Client: The target is the RsbT co-antagonist protein RsbRD N-terminal domain-containing protein.

Target sequence: MIALRLVQLIEDHSEELAEGLTKKLLSSERTRDLQRLPANELHERCHEIYRHLSEWLLTKTEHDVEVAYKALGARRAGQGISMAGLTWAILLTKEHLWSFLEWEGVHGGLHNVFGELELLRLLDQFFDRAVYYATDGYEEAISTRAA

Starting binder: GWRELRDTYRTLAYAPIDLPDEAEKAGLERRLLGWQQKMTAVLAADEKNVDEGEMNRIHDDHLAEVVGKSPAFARALRKFYPALLRYVRAAQAQ

Modelled complex:
């Protein structure tokens, strides 16, 4: 059972998390081509993940993740964003989240330790799938264009 | 600390379970959840005076079950458990 208290904390701070991540992405050398996106699009994408974290981790199926992230990858290809920028942005979404939790010093005592570790495992699994499907959709979009 | 525990748990969670029968693999995965529940119960019973003897017994039983079924999982468990003990001891010292 995951630490639902931590999931709720993240969702409650979703706007702050999205603002911080957006700033990191726009200032990072590896993701600076994201400056080409419409101003609100990047922020809304960052916010969606954090605002609806429980849905992404507990409710959505792998097929739902596949559909959403293939579409994202295809969209970034059409916008001229590099695959490296796309993948690094997804990885920073996870790392930014984990930095937020470490900064807050939020640990629910020893009886919650496995729930907290399980949340980390589910986050890793989700973001691994997200990167895979985003690159898959990106590559498909590039290949389809050439046909 | 927490980072050591997190890193060793991640290795444990991704360690392959080398069982060719999917039903047997699923059964082992269910029993592994049971070991976490037992460990949680020991930690919850008295967080200020954790029974390390009972922790060791649960761990020894857990390791004995997996060592012949997944060497990779057993290696990961041998790293995770000392990290868990260190984390528990540090938490009690606070």

All structures and binding outcomes discussed here are computed predictions, not measurements.

The first step takes the starting binder as the template and makes A13E, E47W and F80M. What happens?

Consultant: A13 rests against target R121, and F80 against target F114 and L117. The binder's loop residue E47 touches target G109 and L110, hydrogen bonding to the backbone of L110 and H111 and to the H111 side chain. Predicted binding is greatly reduced. W47 still touches that loop but makes none of those bonds, M80 has no stable contact, and binder Y9 loses its hydrogen bond to target E118. Lost polar anchoring and lost aromatic packing may both contribute.

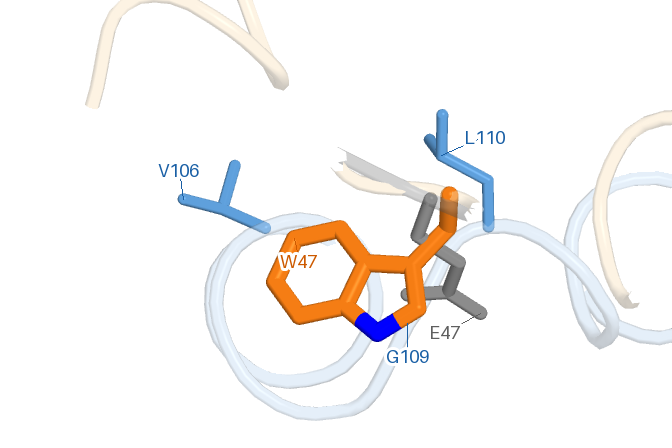
E47W near target V106, G109 and L110, with the old binder laid onto the new pose, the old side chain gray, the new one orange and target residues blue. Only one of the repeated predictions is pictured each time, with dashes for its possible hydrogen bonds; the text counts only contacts that most of the models share.

Client: What about L5F, Q36L and A91F?

Consultant: These positions touch target L117, F114 and L110, respectively. Here predicted binding is sharply reduced. All keep their partners, while F5 adds target V113 and F91 adds target G109. The contacts don't explain the loss.

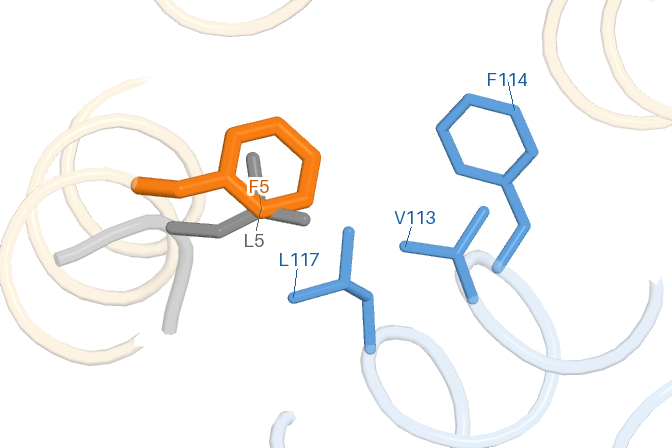
L5F beside target V113, F114 and L117.

Client: And E47D with F80W?

Consultant: E47 hydrogen bonds to the target loop, and F80 covers target F114 and L117. The pair leaves predicted binding reduced. W80 keeps both partners, but D47 merely touches target L110. Aspartate has the same charge on a shorter side chain, so it probably cannot reach the hydrogen bond donors.

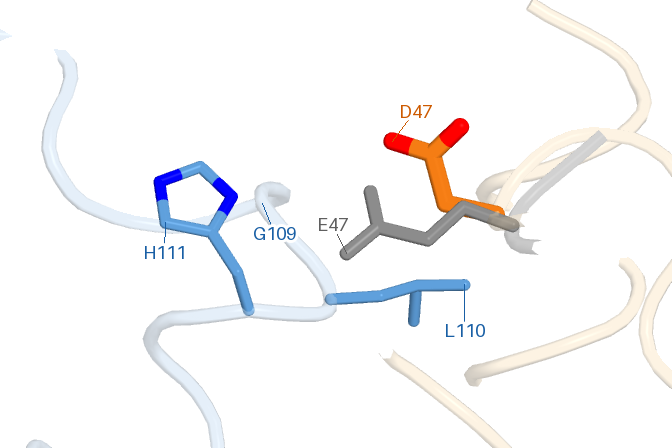
E47D beside target G109, L110 and H111.

Client: How do Y9F and Y87F fare?

Consultant: Y9 touches target L117 and hydrogen bonds to E118, while Y87 lies against target L110 and V113. Predicted binding is essentially unchanged, and the template stays. F9 gives up the bond but contacts target F114, L117 and R121, and F87 keeps its partners. The rings seem to matter more than the hydroxyls.

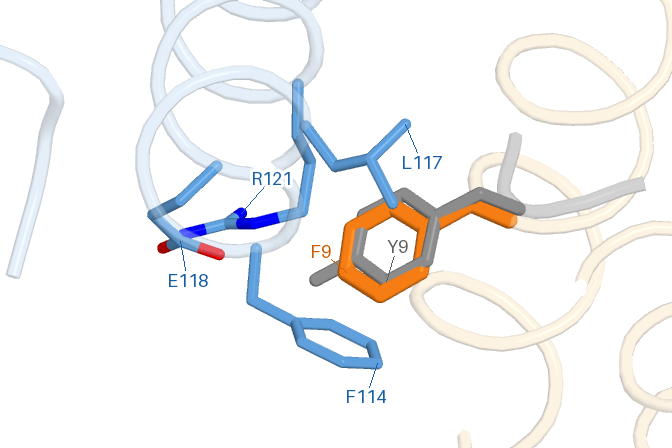
Y9F among target F114, L117, E118 and R121.

Client: What comes of Y9K, L43M and E47Y?

Consultant: Y9 meets target L117 and E118, L43 in helix 2 meets target L110, and E47 bonds to the target loop. Predicted binding is greatly reduced, and no reliable pose emerges. Removing a ring and the loop bonds together is a plausible cause, though the edits can't be separated.

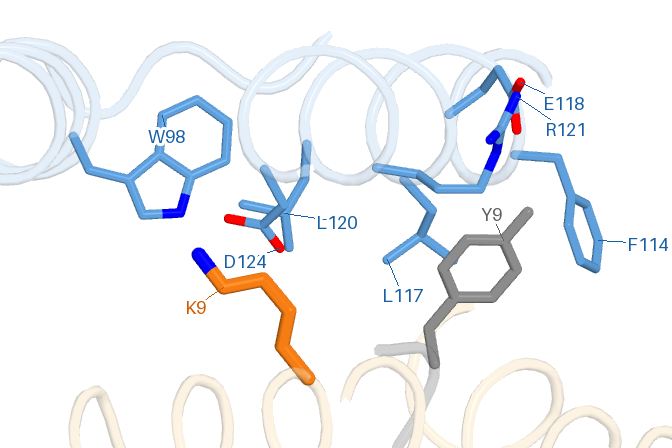
Y9K laid onto the earlier design's pose, near target F114, L117, E118 and R121.

Client: Suppose helix 1 takes R6V and A13E?

Consultant: R6 leans on target L120, and A13 on target R121. This leaves predicted binding about unchanged, so neither edit is kept. V6 touches target W98 and L120. E13 forms a salt bridge with target R121 but sits near the negative E118, which loses its bond to binder Y9. Gains and costs may cancel.

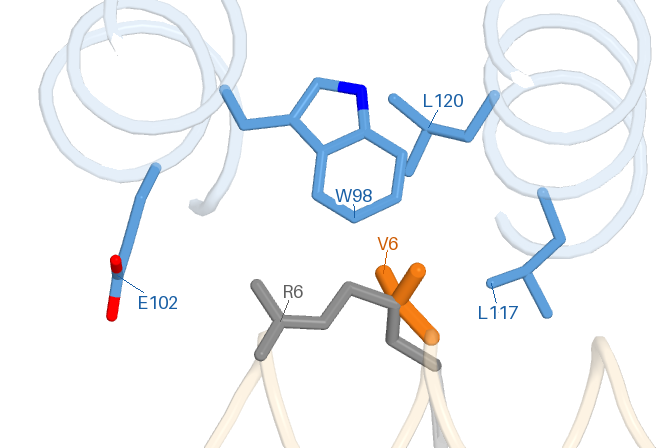
R6V beside target W98, E102, L117 and L120.

Client: What about R6F, Y9G and L43A?

Consultant: R6 touches target L120, Y9 target L117 and E118, and L43 target L110. Predicted binding is severely reduced, with no dependable pose to inspect. Glycine and alanine probably strip away packing, and glycine may also loosen helix 1. The effect of F6 itself can't be read here.

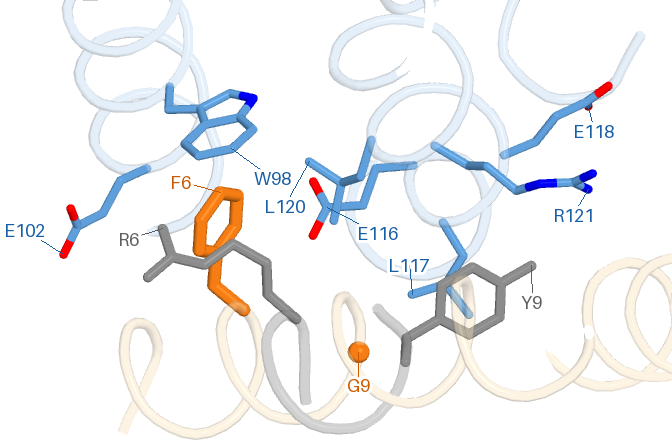
R6F and Y9G with target W98, L117, E118, L120 and R121.

Client: And R3K, R10A and T40S?

Consultant: R3 and R10 form salt bridges with target E102 and D124, respectively, and T40 touches target H111. Predicted binding comes out roughly unchanged, and the template stands. K3 only grazes target E102, A10 has no lasting contact, and S40 just brushes target F114. Those bridges appear dispensable, perhaps because water competes for the charges.

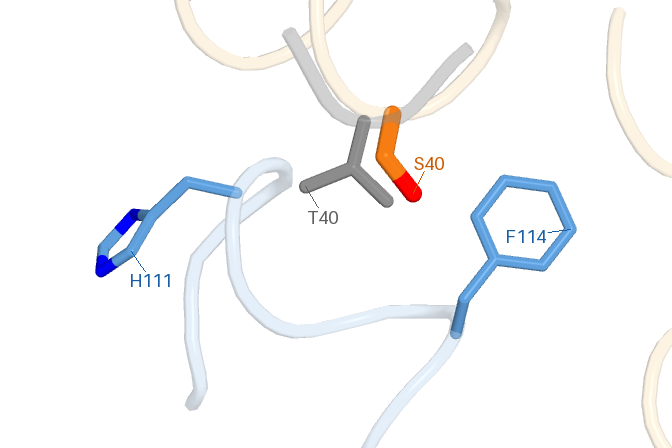
T40S near target H111 and F114.

Client: What do W2E and Y14F do?

Consultant: W2, at the start of helix 1, lies against target H107, E116 and L117. Y14 skims target R121, D124, Q125 and D128. Predicted binding is greatly reduced, and the pose is uncertain. Replacing a large ring with a negative charge near target E116 seems the likelier cause, but it isn't isolated.

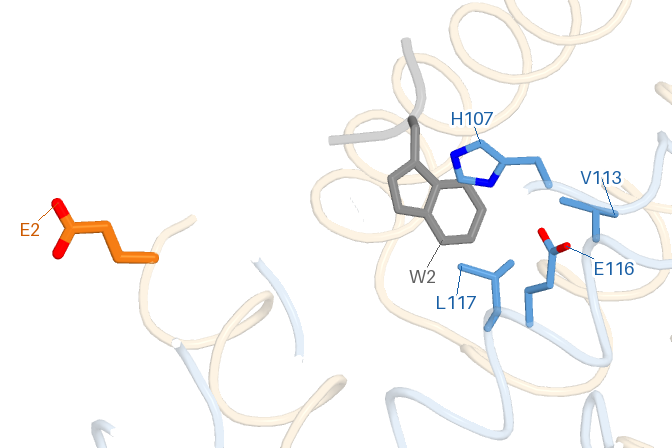
W2E laid onto the earlier design's pose, near target H107, V113, E116 and L117.

Client: How about L43Q, F80I and Y87M?

Consultant: L43 meets target L110, while F80 and Y87 in helix 4 together cover target L110, V113, F114 and L117. With these edits predicted binding is heavily reduced, and the binder can't be placed reliably. This hydrophobic patch probably suffers from losing aromatic cover while gaining a polar neighbor.

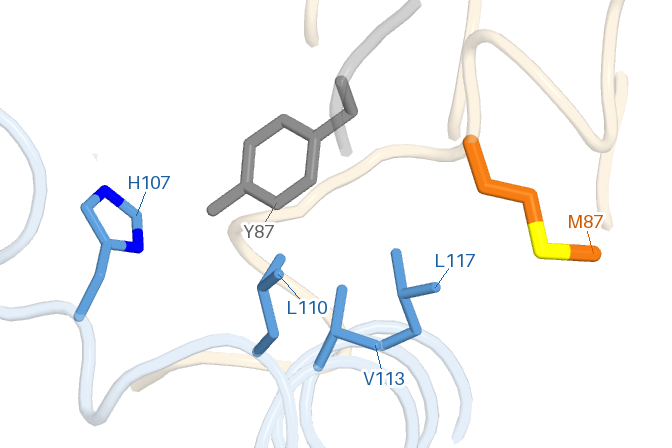
Y87M laid onto the earlier design's pose, near target H107, L110, V113 and L117.

Client: What follows from M39L and V88H?

Consultant: M39 in helix 2 touches target F114, and V88 in helix 4 touches target L110. Predicted binding is reduced. Both replacements keep those partners, but binder A91 loses target L110. A larger, more polar histidine may suit that leucine poorly, or branched L39 may fit less well than flexible methionine.

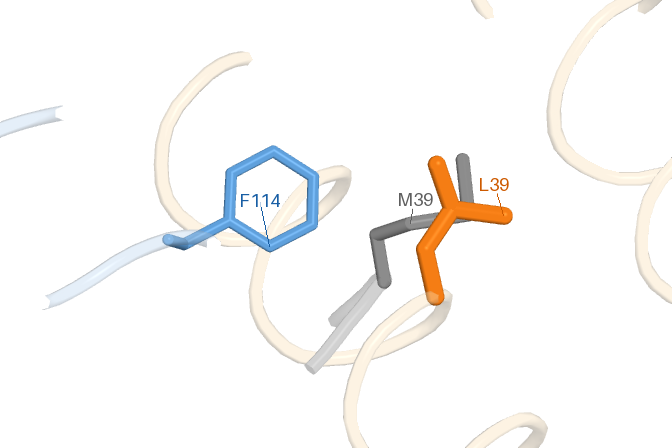
M39L beside target F114.

Client: And R6F with H59Y?

Consultant: R6 touches target L120, whereas H59 in helix 3 has no regular partner on the target. Predicted binding is improved, and both edits enter the template. F6 nestles among target W98, L117, L120, R121 and D124. Binder W2 trades target L117 for L101 and E102, and binder R3 gains a salt bridge to target E95. Y59 stays out of contact, so the likely source is the phenyl ring filling a largely nonpolar site.

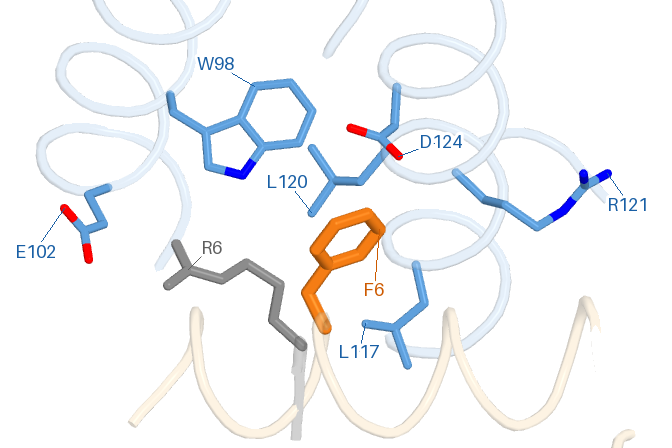
R6F among target W98, L117, L120, R121 and D124.

Client: On that template, what do L33V, Q36L and L84Y give?

Consultant: L33 has no stable target contact, Q36 rests on target F114, and L84 only grazes it. The step leaves predicted binding reduced. V33 and L36 both touch target F114, Y84 brushes target V113, and binder W2 shifts away from target L101 and E102. Q36L has now appeared in two losses, though never alone, and the contacts offer no clear cause.

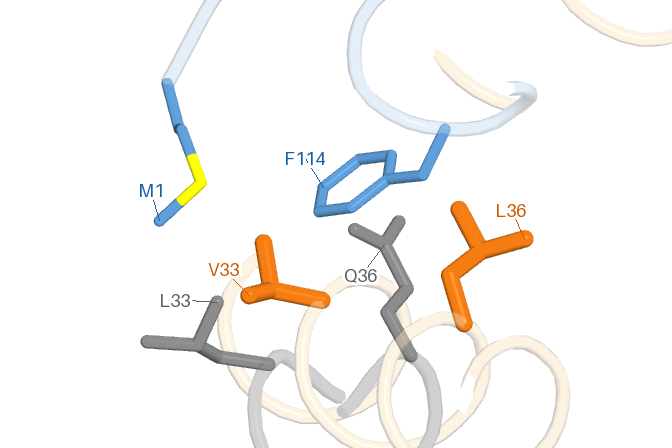
Q36L and L33V with target M1 and F114.

Client: What about L33F, E47V and L84Q?

Consultant: L33 lacks a steady partner, E47 bonds to target L110 and H111, and L84 skims target F114. Predicted binding is sharply reduced. F33 and Q84 make much the same contacts as before, but V47 only touches target L110. Valine's side chain cannot hydrogen bond, and every E47 replacement so far accompanies a loss, which suggests those bonds are an anchor.

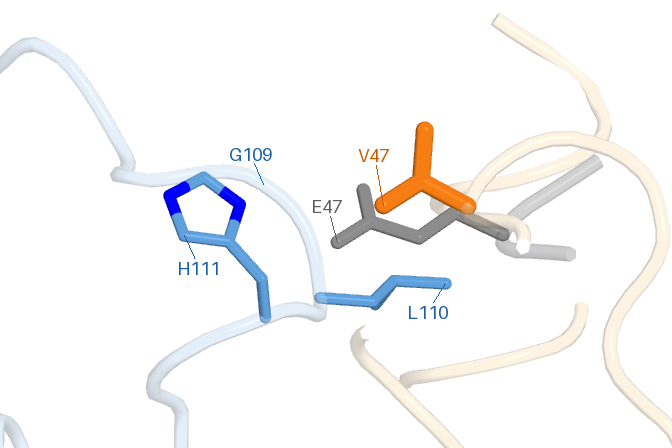
E47V beside target G109, L110 and H111.

Client: And L33Y, Q36E and A91E?

Consultant: L33 makes no lasting contact, Q36 meets target F114, and A91 meets target L110. Predicted binding is practically unchanged, so the template is retained. Y33 stays out of contact, and both glutamates keep the old partners. They may pack through their carbon stems while their charges face water.

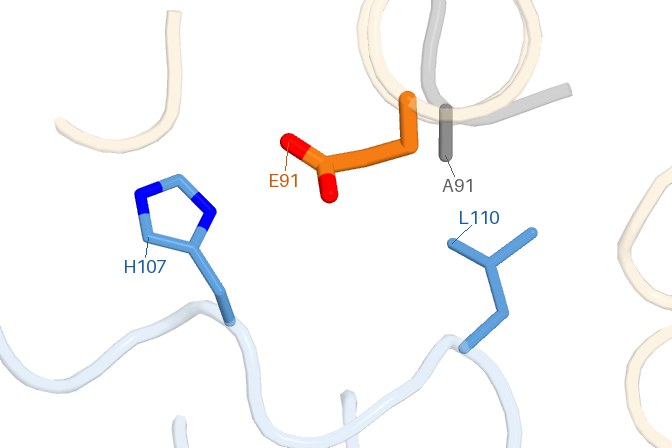
A91E near target H107 and L110.

Client: How do W2Y and L84H turn out?

Consultant: In this template W2 lies against target L101, E102 and L120, and L84 brushes target F114. Predicted binding is greatly reduced. Y2 touches target E102 and G105 and hydrogen bonds to E116, while H84 grazes target V113. Binder R3 loses its bridge to target E102, and binder W35 and Y87 lose target F114 and V113, respectively. The new bond apparently cannot repay these losses.

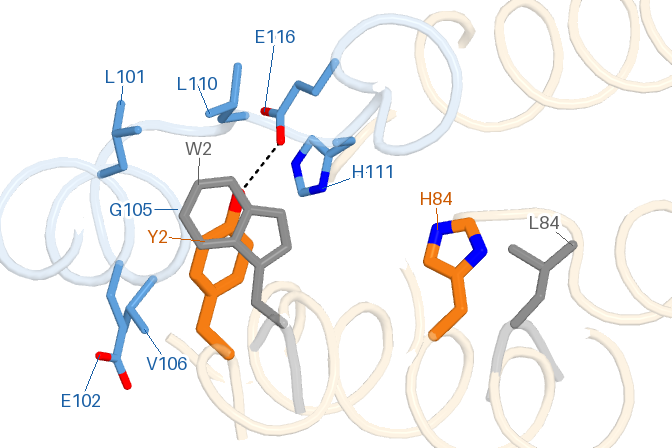
W2Y and L84H with target L101, E102, G105, L110 and E116.

Client: What happens with W2L, V67A and V88A?

Consultant: W2 touches target L101, E102 and L120, V67 in helix 3 has no stable contact, and V88 meets target L110. Predicted binding is improved, and all three edits join the template. L2 settles against target V106 and L120, A67 remains out of contact, and A88 only skims target L110. Leucine may fit this aliphatic spot better than tryptophan, though the alanines could contribute.

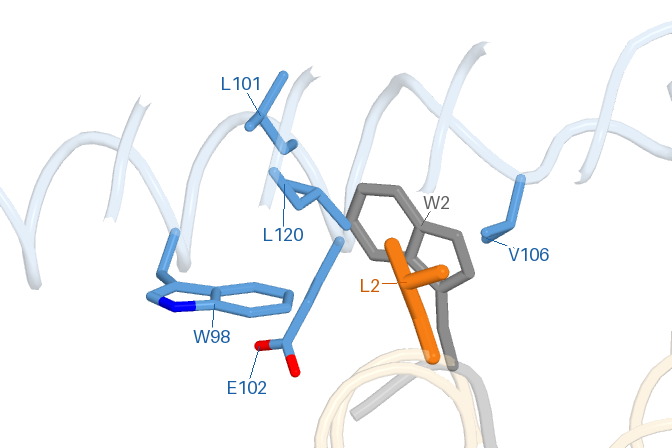
W2L among target W98, L101, E102, V106 and L120.

Client: And L2V with L84V?

Consultant: L2 touches target V106 and L120, while L84 grazes target V113 and F114. Predicted binding is reduced, so neither edit is kept. V84 now rests on target F114, but V2 loses target V106 and scarcely reaches W98 and L120. Valine is probably too short there.

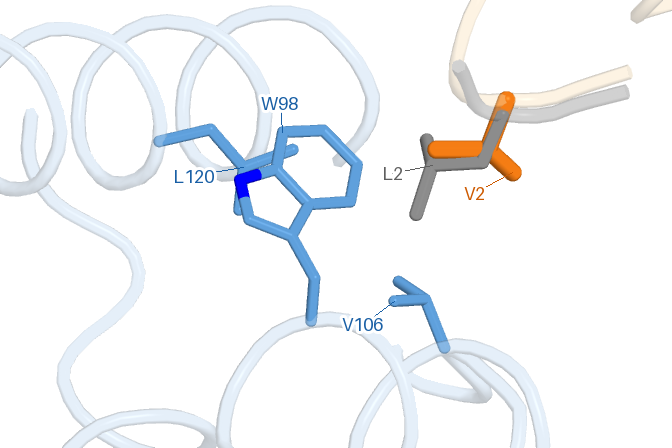
L2V near target W98, V106 and L120.

Client: Which design is best overall?

Consultant: The template carrying W2L, R6F, H59Y, V67A and V88A. Its predicted binding is greatly improved over the start, and its interface is modelled with confidence.

Final sequence: GLRELFDTYRTLAYAPIDLPDEAEKAGLERRLLGWQQKMTAVLAADEKNVDEGEMNRIYDDHLAEVAGKSPAFARALRKFYPALLRYARAAQAQ

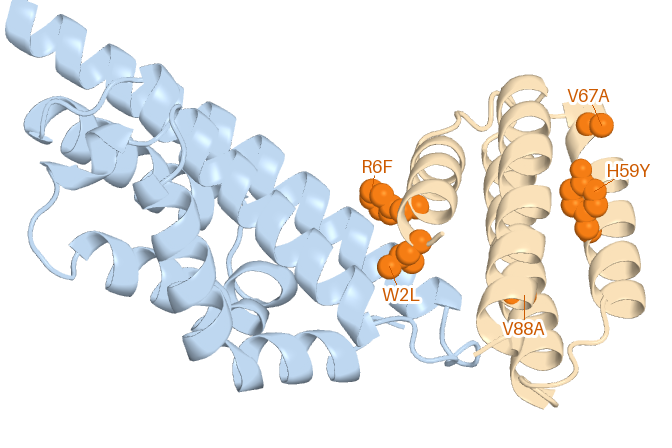
The whole final complex, with the target pale blue, the binder pale orange and side chains that differ from the start as orange spheres.

Client: What does this target want from a binder?

Consultant: The predictions favor hydrophobic cover along the target's helices and loop, with a polar anchor at the loop. Since edits always come in groups, each position's role is an inference.

In binder helix 1, they favor leucine at position 2 against target V106 and L120, phenylalanine at 6 against target W98, L117 and L120, and an aromatic ring at 9 over target L117. In helices 2 and 4, they favor keeping binder M39, L43, F80 and a ring at 87 around target L110, V113 and F114. The anchor is binder E47, whose length and carboxylate suit the backbone of target L110 and H111.

The salt bridges from binder R3 and R10 look optional, and binder positions 36 and 91 accept glutamate. The predictions argue against replacing E47, putting a short or polar residue at 2, or removing the rings at 9, 80 and 87. Q36L, V88H and edits at binder L84 also warrant caution, since they appear only in steps with reduced predicted binding.